# Exploring an antibody interface with a glutaredoxin domain-containing protein

We start with an antibody Fv that sits across the strands of a glutaredoxin domain-containing protein from Pseudomonadaceae. Its heavy chain covers those strands and the neighbouring helices, while its light chain mainly meets the target's N-terminus and a nearby loop.

Here is our target: MSDNYLYQKDGCPFAAKASQLLDRHGITYRVHVFADETEERMFKEEQGVSTTPQIFLDGQRIGGYDELAAHFGEQPEPV

And here is our starting design: VH: QVQLQESGPGLVKPSETLSLTCTVSGFSVSYSALHWVRQAPGKGLEWLGVIDVRGKTDYNTPFTSRLTISVDTSKNQFSLKLSSVTAADTAVYYCARETFLPLAHWGQGTLVTVSS VL: EIVLTQSPDFQSVTPKEKVTITCRASQSVRTSLHWYQQKPDQSPKLLIKHASTLLSGIPSRFSGSGSGTDFTLTINSLEAEDAATYYCQQSRSFPFTFGQGTKLEIK

Modelled complex:
């Protein structure tokens, strides 16, 4: 699915939780892992966000893991 | 510095399999969606397909039965195999990296000629 | 599949002129439309992402506009080095598709 994305740094526990949540809800999505801190910083600046991961569904930015959990009406799990 | 470089035979006989490898540096092949695009001589760009970081592939419709894109993480490479080639498959083949920037990093391209 | 149709196919232009290239999508791509420049014997180079966002290092004479189905690439004062073929590309849905290209030559 070209409009569902998860942008993350490698090894992020919040990103792992976001992936589990997306998978559990049967959402098809694509993952981009930042190559380094420079690439992550460019992404944050372009998107106007202070944290990663960031999830996009159907072209709309949902936010991070906590926002994704809220999107499905669920409580975020601790990492 | 992100770099991509295509390699493979420049000449392939009709009905055989075209096989190309893209060697990357400056990032891991497991971190990005990786694309193949081709351009027949004097023609426009044609998107072939993609493999994402989870190994899922999506192929352009005319190629779904002939195209395989795969990744070798140990060599930091990804590859294209196109079976049953004809003269219509003669083209420059590019590998490209997708980030939050659409196809921002491209290889130099490699010409593959399909001829007897 | 989303078909992108560019206009014109070819244009011979004088330096300093304003050049306008259009891209029409067969269905809405929202703002998931990108522009590339390709010079002879070179790889495509991304100029503009998401309809209107100019990439770092691209001269400010380039601009993009549009959303939905109708998009425009503008070169406000053409320079000789801008002679190239220009492609639009959509990333709204798979398969990704390119327009057929617009070749600009210098008179």
């Amino acid at each position: 699915m070209s409009d569902n994305y998860l942008y993350q740094k490698d090894g992020c526990p919040f990103a792992a939780k976001a992936s589990q949540l997306l998978d559990r809800h049967g959402i098809t999505y694509r993952v981009h892992v930042f190559a380094d801190e420079t690439e992550e910083r460019m992404f944050k600046e372009e998107q106007g966000v202070s944290t990663t991961p960031q999830i996009f569904l159907d072209g709309q930015r949902i936010g991070g893991y906590d926002e994704l959990a809220a999107h499905f009406g669920e409580q975020p799990e601790p990492v | 510095q992100v770099q991509l470089q295509e390699s493979g035979p420049g000449l392939v006989k009709p009905s055989e399999t075209l096989s190309l490898t893209c060697t990357v540096s400056g990032f891991s092949v497991s971190y990005s969606a990786l694309h193949w695009v081709r351009q027949a001589p004097g023609k426009g760009l044609e998107w072939l397909g993609v493999i994402d970081v989870r190994g899922k592939t999506d192929y352009n419709t005319p190629f779904t039965s002939r195209l395989t894109i795969s990744v070798d993480t140990s060599k930091n490479q990804f590859s294209l195999k196109l079976s049953s080639v004809t003269a219509a498959d003669t083209a420059v083949y590019y590998c490209a990296r997708e980030t939050f920037l659409p196809l921002a990093h491209w290889g130099q391209g490699t010409l593959v000629t399909v001829s007897s | 599949e989303i078909v992108l149709t560019q206009s014109p196919d070819f244009q011979s232009v004088t330096p300093k002129e304003k050049v306008t290239i259009t891209c029409r999508a067969s269905q809405s791509v929202r703002t998931s439309l990108h522009w590339y420049q390709q010079k002879p014997d070179q790889s495509p180079k991304l100029l503009i992402k998401h309809a209107s966002t100019l990439l770092s290092g691209i001269p400010s004479r380039f601009s993009g506009s549009g959303s939905g189905t109708d998009f425009t690439l503008t070169i406000n004062s053409l320079e000789a080095e801008d002679a190239a073929t220009y492609y639009c590309q959509q990333s709204r849905s798979f398969p990704f598709t390119f327009g057929q290209g617009t070749k600009l030559e210098i008179k």

Numbering runs sequentially along each chain. Heavy F100 rests against a largely hydrophobic patch, and heavy Y31 lies along a target strand. Charges pair up around them: heavy R54, R97 and E98 with target D23, E39 and R30, respectively, and light R92 with target D3 and D58. Keep in mind that every structure and every effect on binding here is computed, not measured.

## Heavy F100->R

Our first mutation puts arginine in place of heavy F100, the CDR-H3 ring nestled against target Y7, M42, F43 and E46. Swapped into the starting design, it impairs predicted binding. The mutant cannot be placed reliably, so its contacts are unknown. Arginine could in principle pair with target E46, but the rest of that patch probably prefers a nonpolar ring.

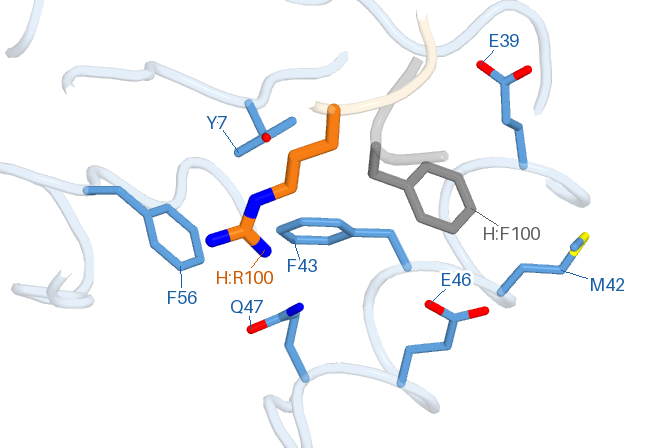
Heavy F100->R is laid onto the earlier pose near target Y7, M42, F43 and E46, with the old side chain gray, the new one orange and target residues blue. Here and below, any dashes link polar atoms that lie close in one sampled model; the discussion ignores those that don't recur across predictions.

## Heavy Y31->K

In CDR-H1, heavy Y31 hydrogen-bonds to target D10, leans on target V33 and A35, and pairs backbones with that valine. Carrying lysine here, the binder is expected to bind less well than the parent, our best design so far. Again the pose is uncertain. Perhaps a flexible cation cannot replace the ring's packing, even with an acid nearby.

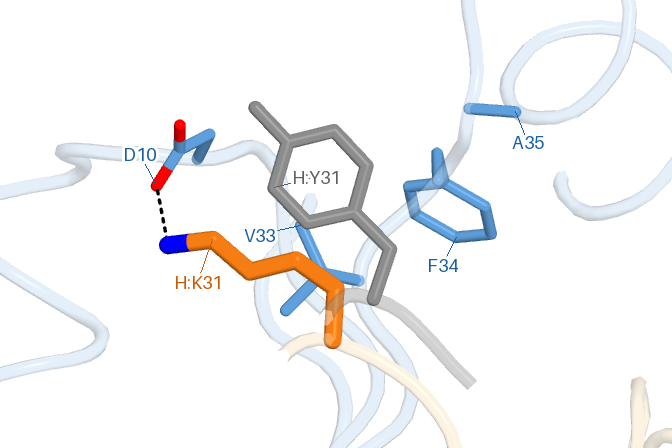
Heavy Y31->K is shown with target D10, V33, F34 and A35.

## Heavy D58->E

Now we lengthen heavy D58, a CDR-H2 acid with no lasting contact with the target. Predicted affinity goes up, and this mutant becomes the parent. The glutamate makes no stable contact either. Heavy F100 does pick up packing against target F34, but the contacts don't really explain the gain.

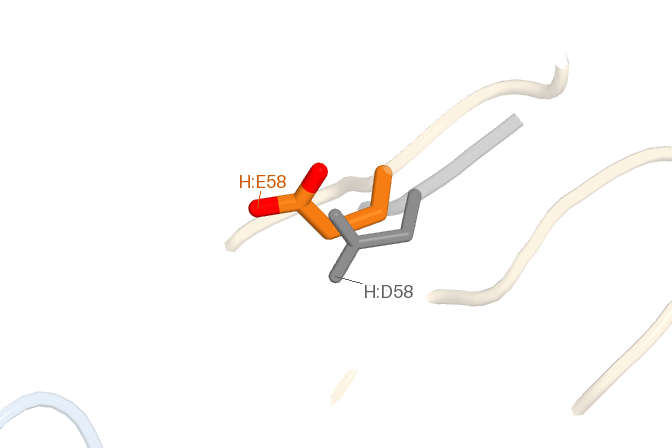
Heavy D58->E is shown with no target residue near enough to draw.

## Light S93->G

Over in CDR-L3, light S93 touches target M1 and makes a backbone hydrogen bond with target S2. Swapping in glycine weakens modelled binding. Glycine only grazes those residues, and heavy E98 loses its hydrogen bond to target Y5. Added flexibility may loosen the loop's hold on the N-terminus.

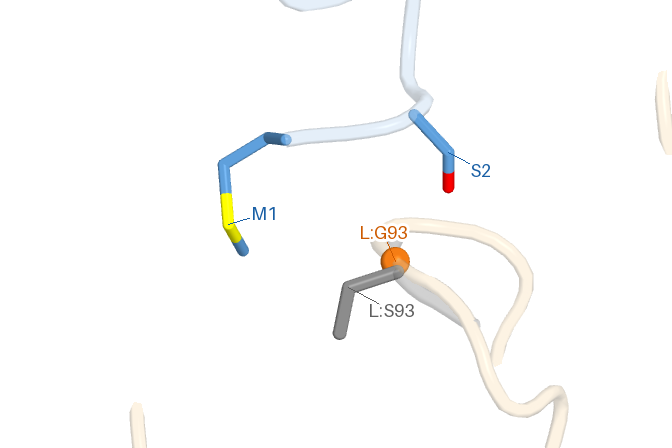
Light S93->G appears beside target M1 and S2.

## Heavy Y31->I

We return to heavy Y31, with its contacts to target D10, V33 and A35, and try isoleucine. With this mutation, the binder is predicted to be weaker than the parent. Isoleucine still packs against target V33 and A35, but the hydrogen bonds to target D10 and the V33 backbone disappear. New contacts elsewhere, heavy F100 with target H32 and light F96 with target R30, apparently don't compensate.

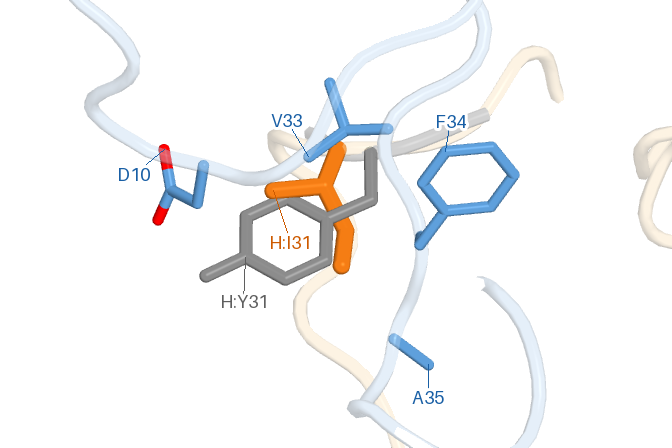
Heavy Y31->I is drawn among target D10, V33, F34 and A35.

## Light S91->E

Light S91, in CDR-L3, meets the target only through a backbone hydrogen bond to S2. For the glutamate mutant, predicted affinity goes up sharply, and we carry it forward. Glutamate keeps that bond, packs against and hydrogen-bonds to target Y5, and forms a salt bridge with target R30. Heavy E98 gives up its own bond to that tyrosine. The likely advantage is reach and charge: a longer, acidic side chain engages partners that serine leaves untouched.

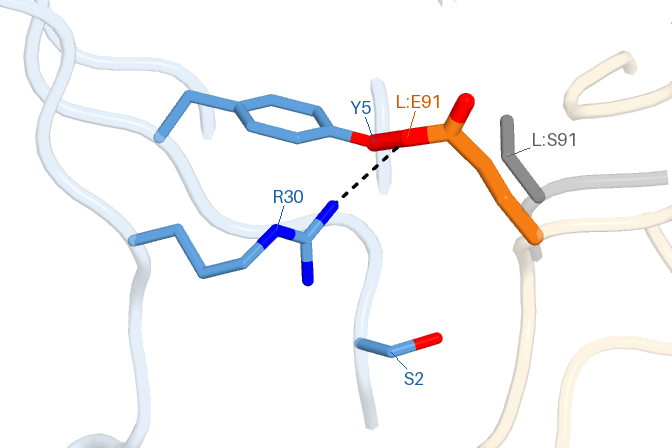
Light S91->E is shown with target S2, Y5 and R30.

## Heavy Y31->G

What if heavy Y31, now touching target D10, H32 and V33, loses its side chain altogether? Placed in the parent, glycine impairs computed binding. Only the backbone pairing with target V33 survives. Taken with lysine and isoleucine, this suggests that the site values tyrosine's combination of a broad ring and a hydroxyl that can reach target D10.

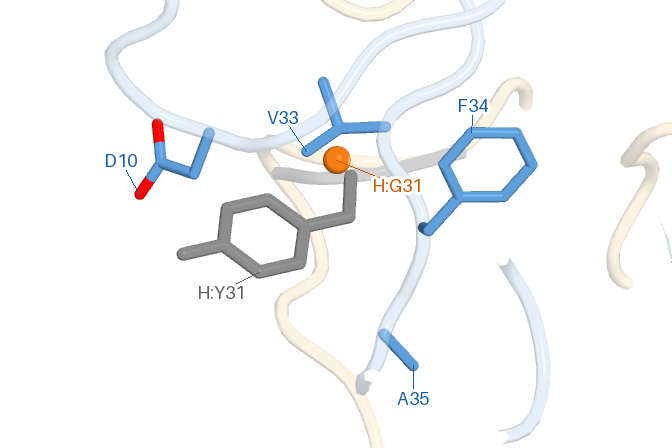
Heavy Y31->G appears with target D10, V33, F34 and A35.

## Heavy S32->Y

Next door, heavy S32 just brushes target H32. Carrying tyrosine here, the binder is predicted to be far weaker than the parent. The ring lies against target H32, A35 and E39 and hydrogen-bonds to that glutamate. But heavy R97 loses its salt bridge to target E39, and heavy Y31 its backbone pairing with target V33. The added bulk seems to displace better interactions than it makes.

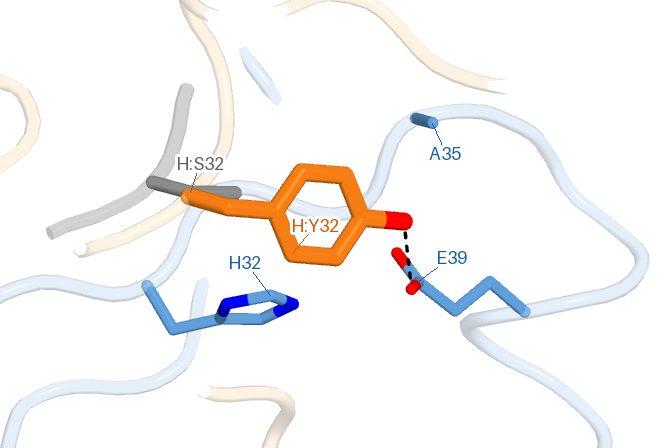
Heavy S32->Y is drawn beside target H32, A35 and E39.

## Heavy A33->P

One step along, heavy A33 makes only glancing contact with target R30. Predicted affinity for the proline mutant goes up, so it becomes the parent. Proline packs against target R30 and H32, although the salt bridge from light R30 to target D58 drops out. Its compact ring plausibly fills a gap over the strand, and may also steady CDR-H1.

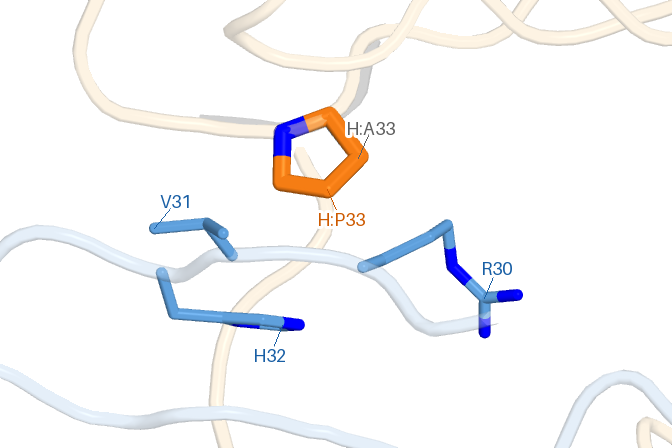
Heavy A33->P is shown against target R30, V31 and H32.

## Heavy F27->N

Earlier in that loop, heavy F27 hardly reaches target A35. Swapping in asparagine lowers predicted binding. The new residue actually packs against that alanine, so the contacts don't account for the loss. Phenylalanine here often supports the fold of CDR-H1, which may be what we give up.

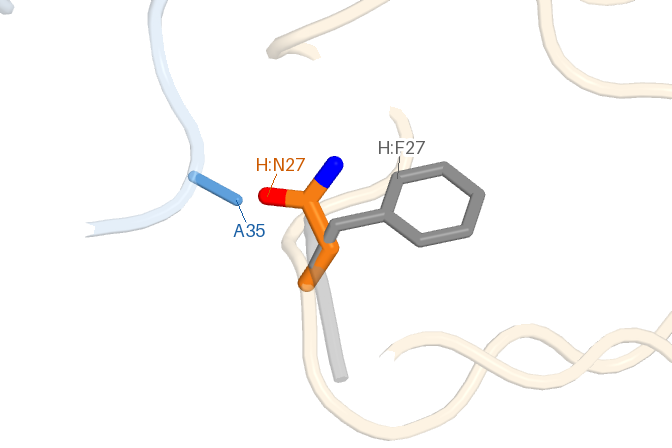
Heavy F27->N appears near target A35.

## Heavy R54->Y

In CDR-H2, heavy R54 forms a salt bridge with target D23 and both touches and hydrogen-bonds to target Y29. With tyrosine instead, the binder is essentially unchanged in predicted binding, and we keep the parent. Tyrosine trades those contacts for packing against target V31, while light E91 loses its salt bridge to target R30. Nonpolar contact may roughly repay the polar losses.

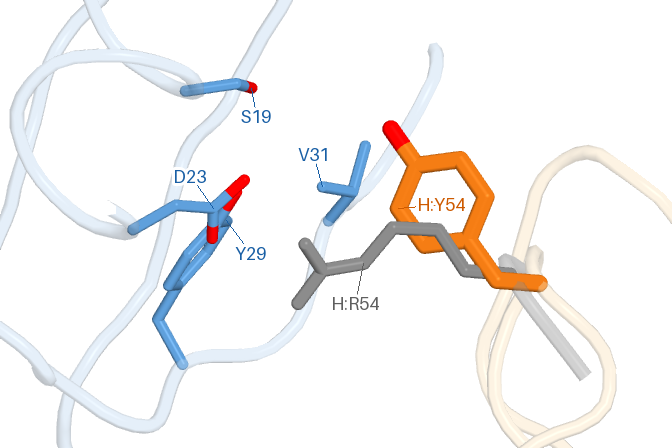
Heavy R54->Y is drawn with target S19, D23, Y29 and V31.

## Heavy P33->T

Now threonine replaces heavy P33, which rests on target R30 and H32. Predicted affinity falls steeply. Threonine merely skims target R30, V31 and H32. Heavy Y31 loses its backbone pairing with target V33, and heavy R54 exchanges its salt bridge to target D23 for other contacts. Neither alanine nor threonine sits snugly here, which suggests that proline's shape and rigidity matter.

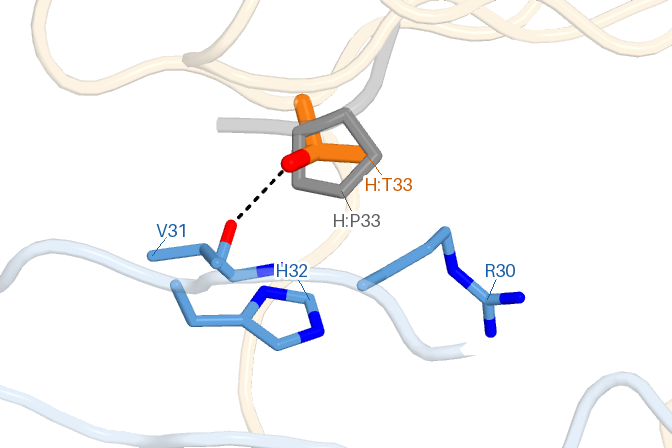
Heavy P33->T is shown beside target R30, V31 and H32.

## Light S32->H

In CDR-L1, light S32 hydrogen-bonds to target D3. Introduced into the parent, histidine impairs modelled binding. It keeps the bond and adds packing on the same aspartate, but light E91 loses its links to target S2 and R30, and heavy E98 no longer packs against that arginine. The larger ring probably disturbs this neighbouring network.

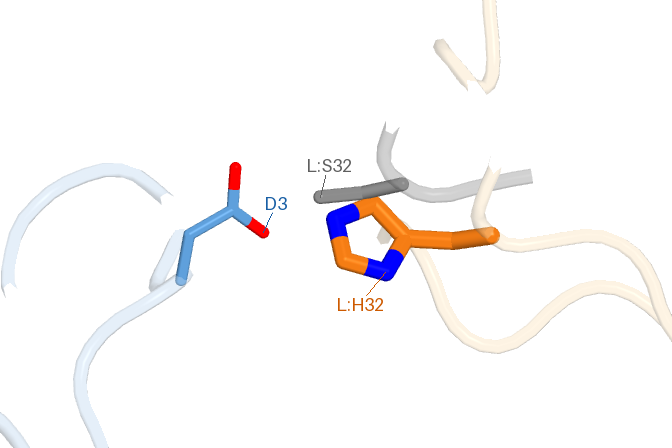
Light S32->H appears next to target D3.

## Heavy E98->D

Heavy E98, in CDR-H3, lies against target R30 and H32, making a salt bridge to the first and a hydrogen bond to the second. Carrying aspartate, the binder is expected to bind more weakly than the parent. The contacts with target R30 remain, but those with target H32 vanish, and light F94 loosens its hold as well. Charge alone seems insufficient without glutamate's length.

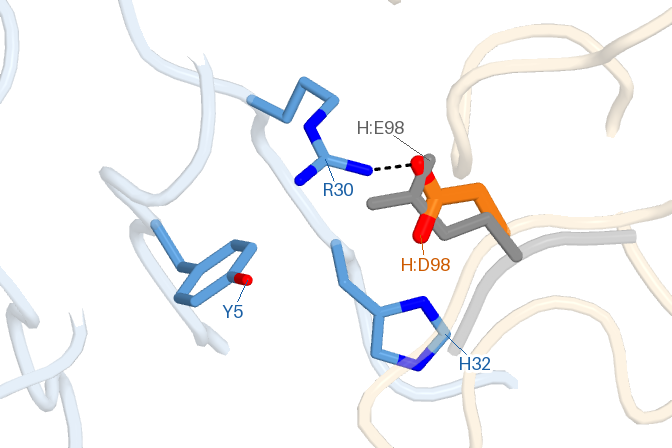
Heavy E98->D is drawn with target Y5, R30 and H32.

## Heavy D52->Y

Back in CDR-H2, heavy D52 sits at the fringe of target Y29 and R30. Predicted affinity for the tyrosine mutant goes down a long way. The ring packs against target R30, while heavy P33 loses its contact there and light E91 loses its backbone bond to target S2. Tyrosine may crowd out the proline, and it removes a negative charge near the arginine.

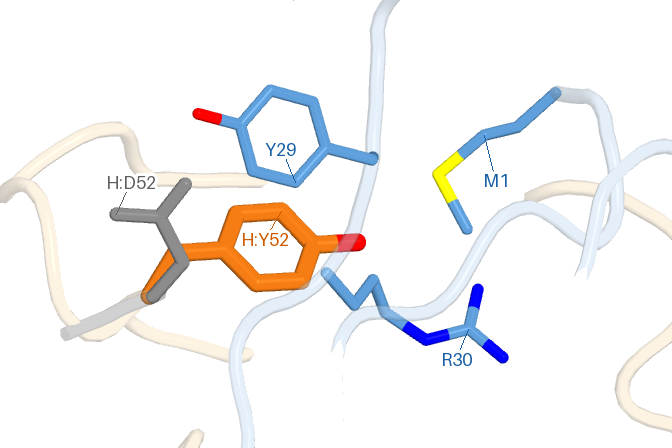
Heavy D52->Y is shown with target M1, Y29 and R30.

## Heavy T99->V

Heavy T99, in CDR-H3, lightly touches target Y7 and H32. Swapped into the parent, the similarly shaped valine greatly impairs predicted binding. Valine packs against target H32, but heavy E98 loses its hydrogen bond to that histidine, and heavy F100 comes away from target M42 and E46. Threonine's hydroxyl may help hold the loop so that both neighbours reach their partners.

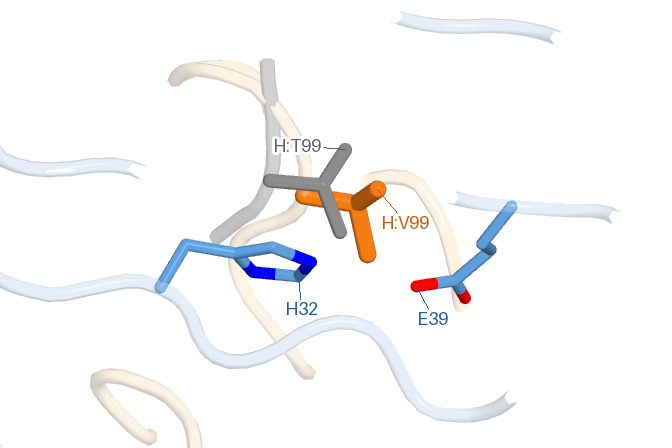
Heavy T99->V appears beside target H32 and E39.

## Heavy A33->P + heavy D58->E + light S91->E

Our best design overall carries these three mutations. Its interface is modelled with confidence, and it is predicted to bind far better than the starting design.

Here is its sequence: VH: QVQLQESGPGLVKPSETLSLTCTVSGFSVSYSPLHWVRQAPGKGLEWLGVIDVRGKTEYNTPFTSRLTISVDTSKNQFSLKLSSVTAADTAVYYCARETFLPLAHWGQGTLVTVSS VL: EIVLTQSPDFQSVTPKEKVTITCRASQSVRTSLHWYQQKPDQSPKLLIKHASTLLSGIPSRFSGSGSGTDFTLTINSLEAEDAATYYCQQERSFPFTFGQGTKLEIK

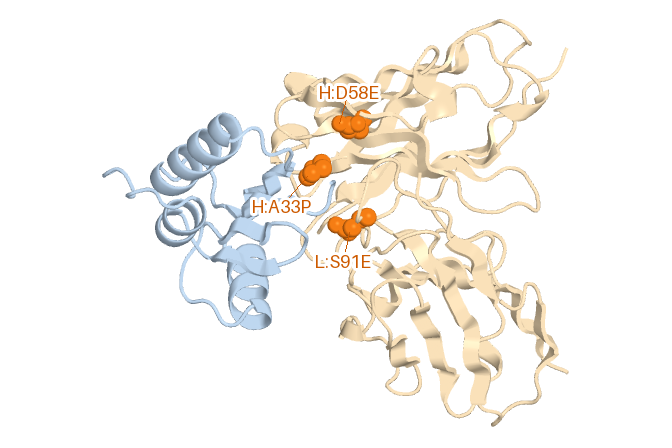
The whole final complex shows the target in pale blue and the binder in pale orange, with side chains that differ from the start as orange spheres.

So what does this target want from a binder? Around target Y5, R30 and H32, the predictions favor acids with reach, glutamates at light 91 and heavy 98, together with a compact proline at heavy 33. They favor phenylalanine at heavy 100 for the hydrophobic patch, and tyrosine at heavy 31 to span target D10 and V33. At the N-terminus they prefer the serines at light 32 and 93, beside light R92, whose salt bridges go untested. Heavy 54 accepts either arginine or tyrosine.

They also favor heavy F27, E58 and T99, which touch the target little or not at all, possibly because these residues support the loops. What they disfavor is positive charge in place of the aromatics at heavy 31 and 100, glycine at heavy 31 or light 93, and bulky rings at heavy 32, heavy 52 or light 32. Each of those rings gains contacts while its neighbours lose theirs, so we have to judge a mutation by what happens across the whole interface.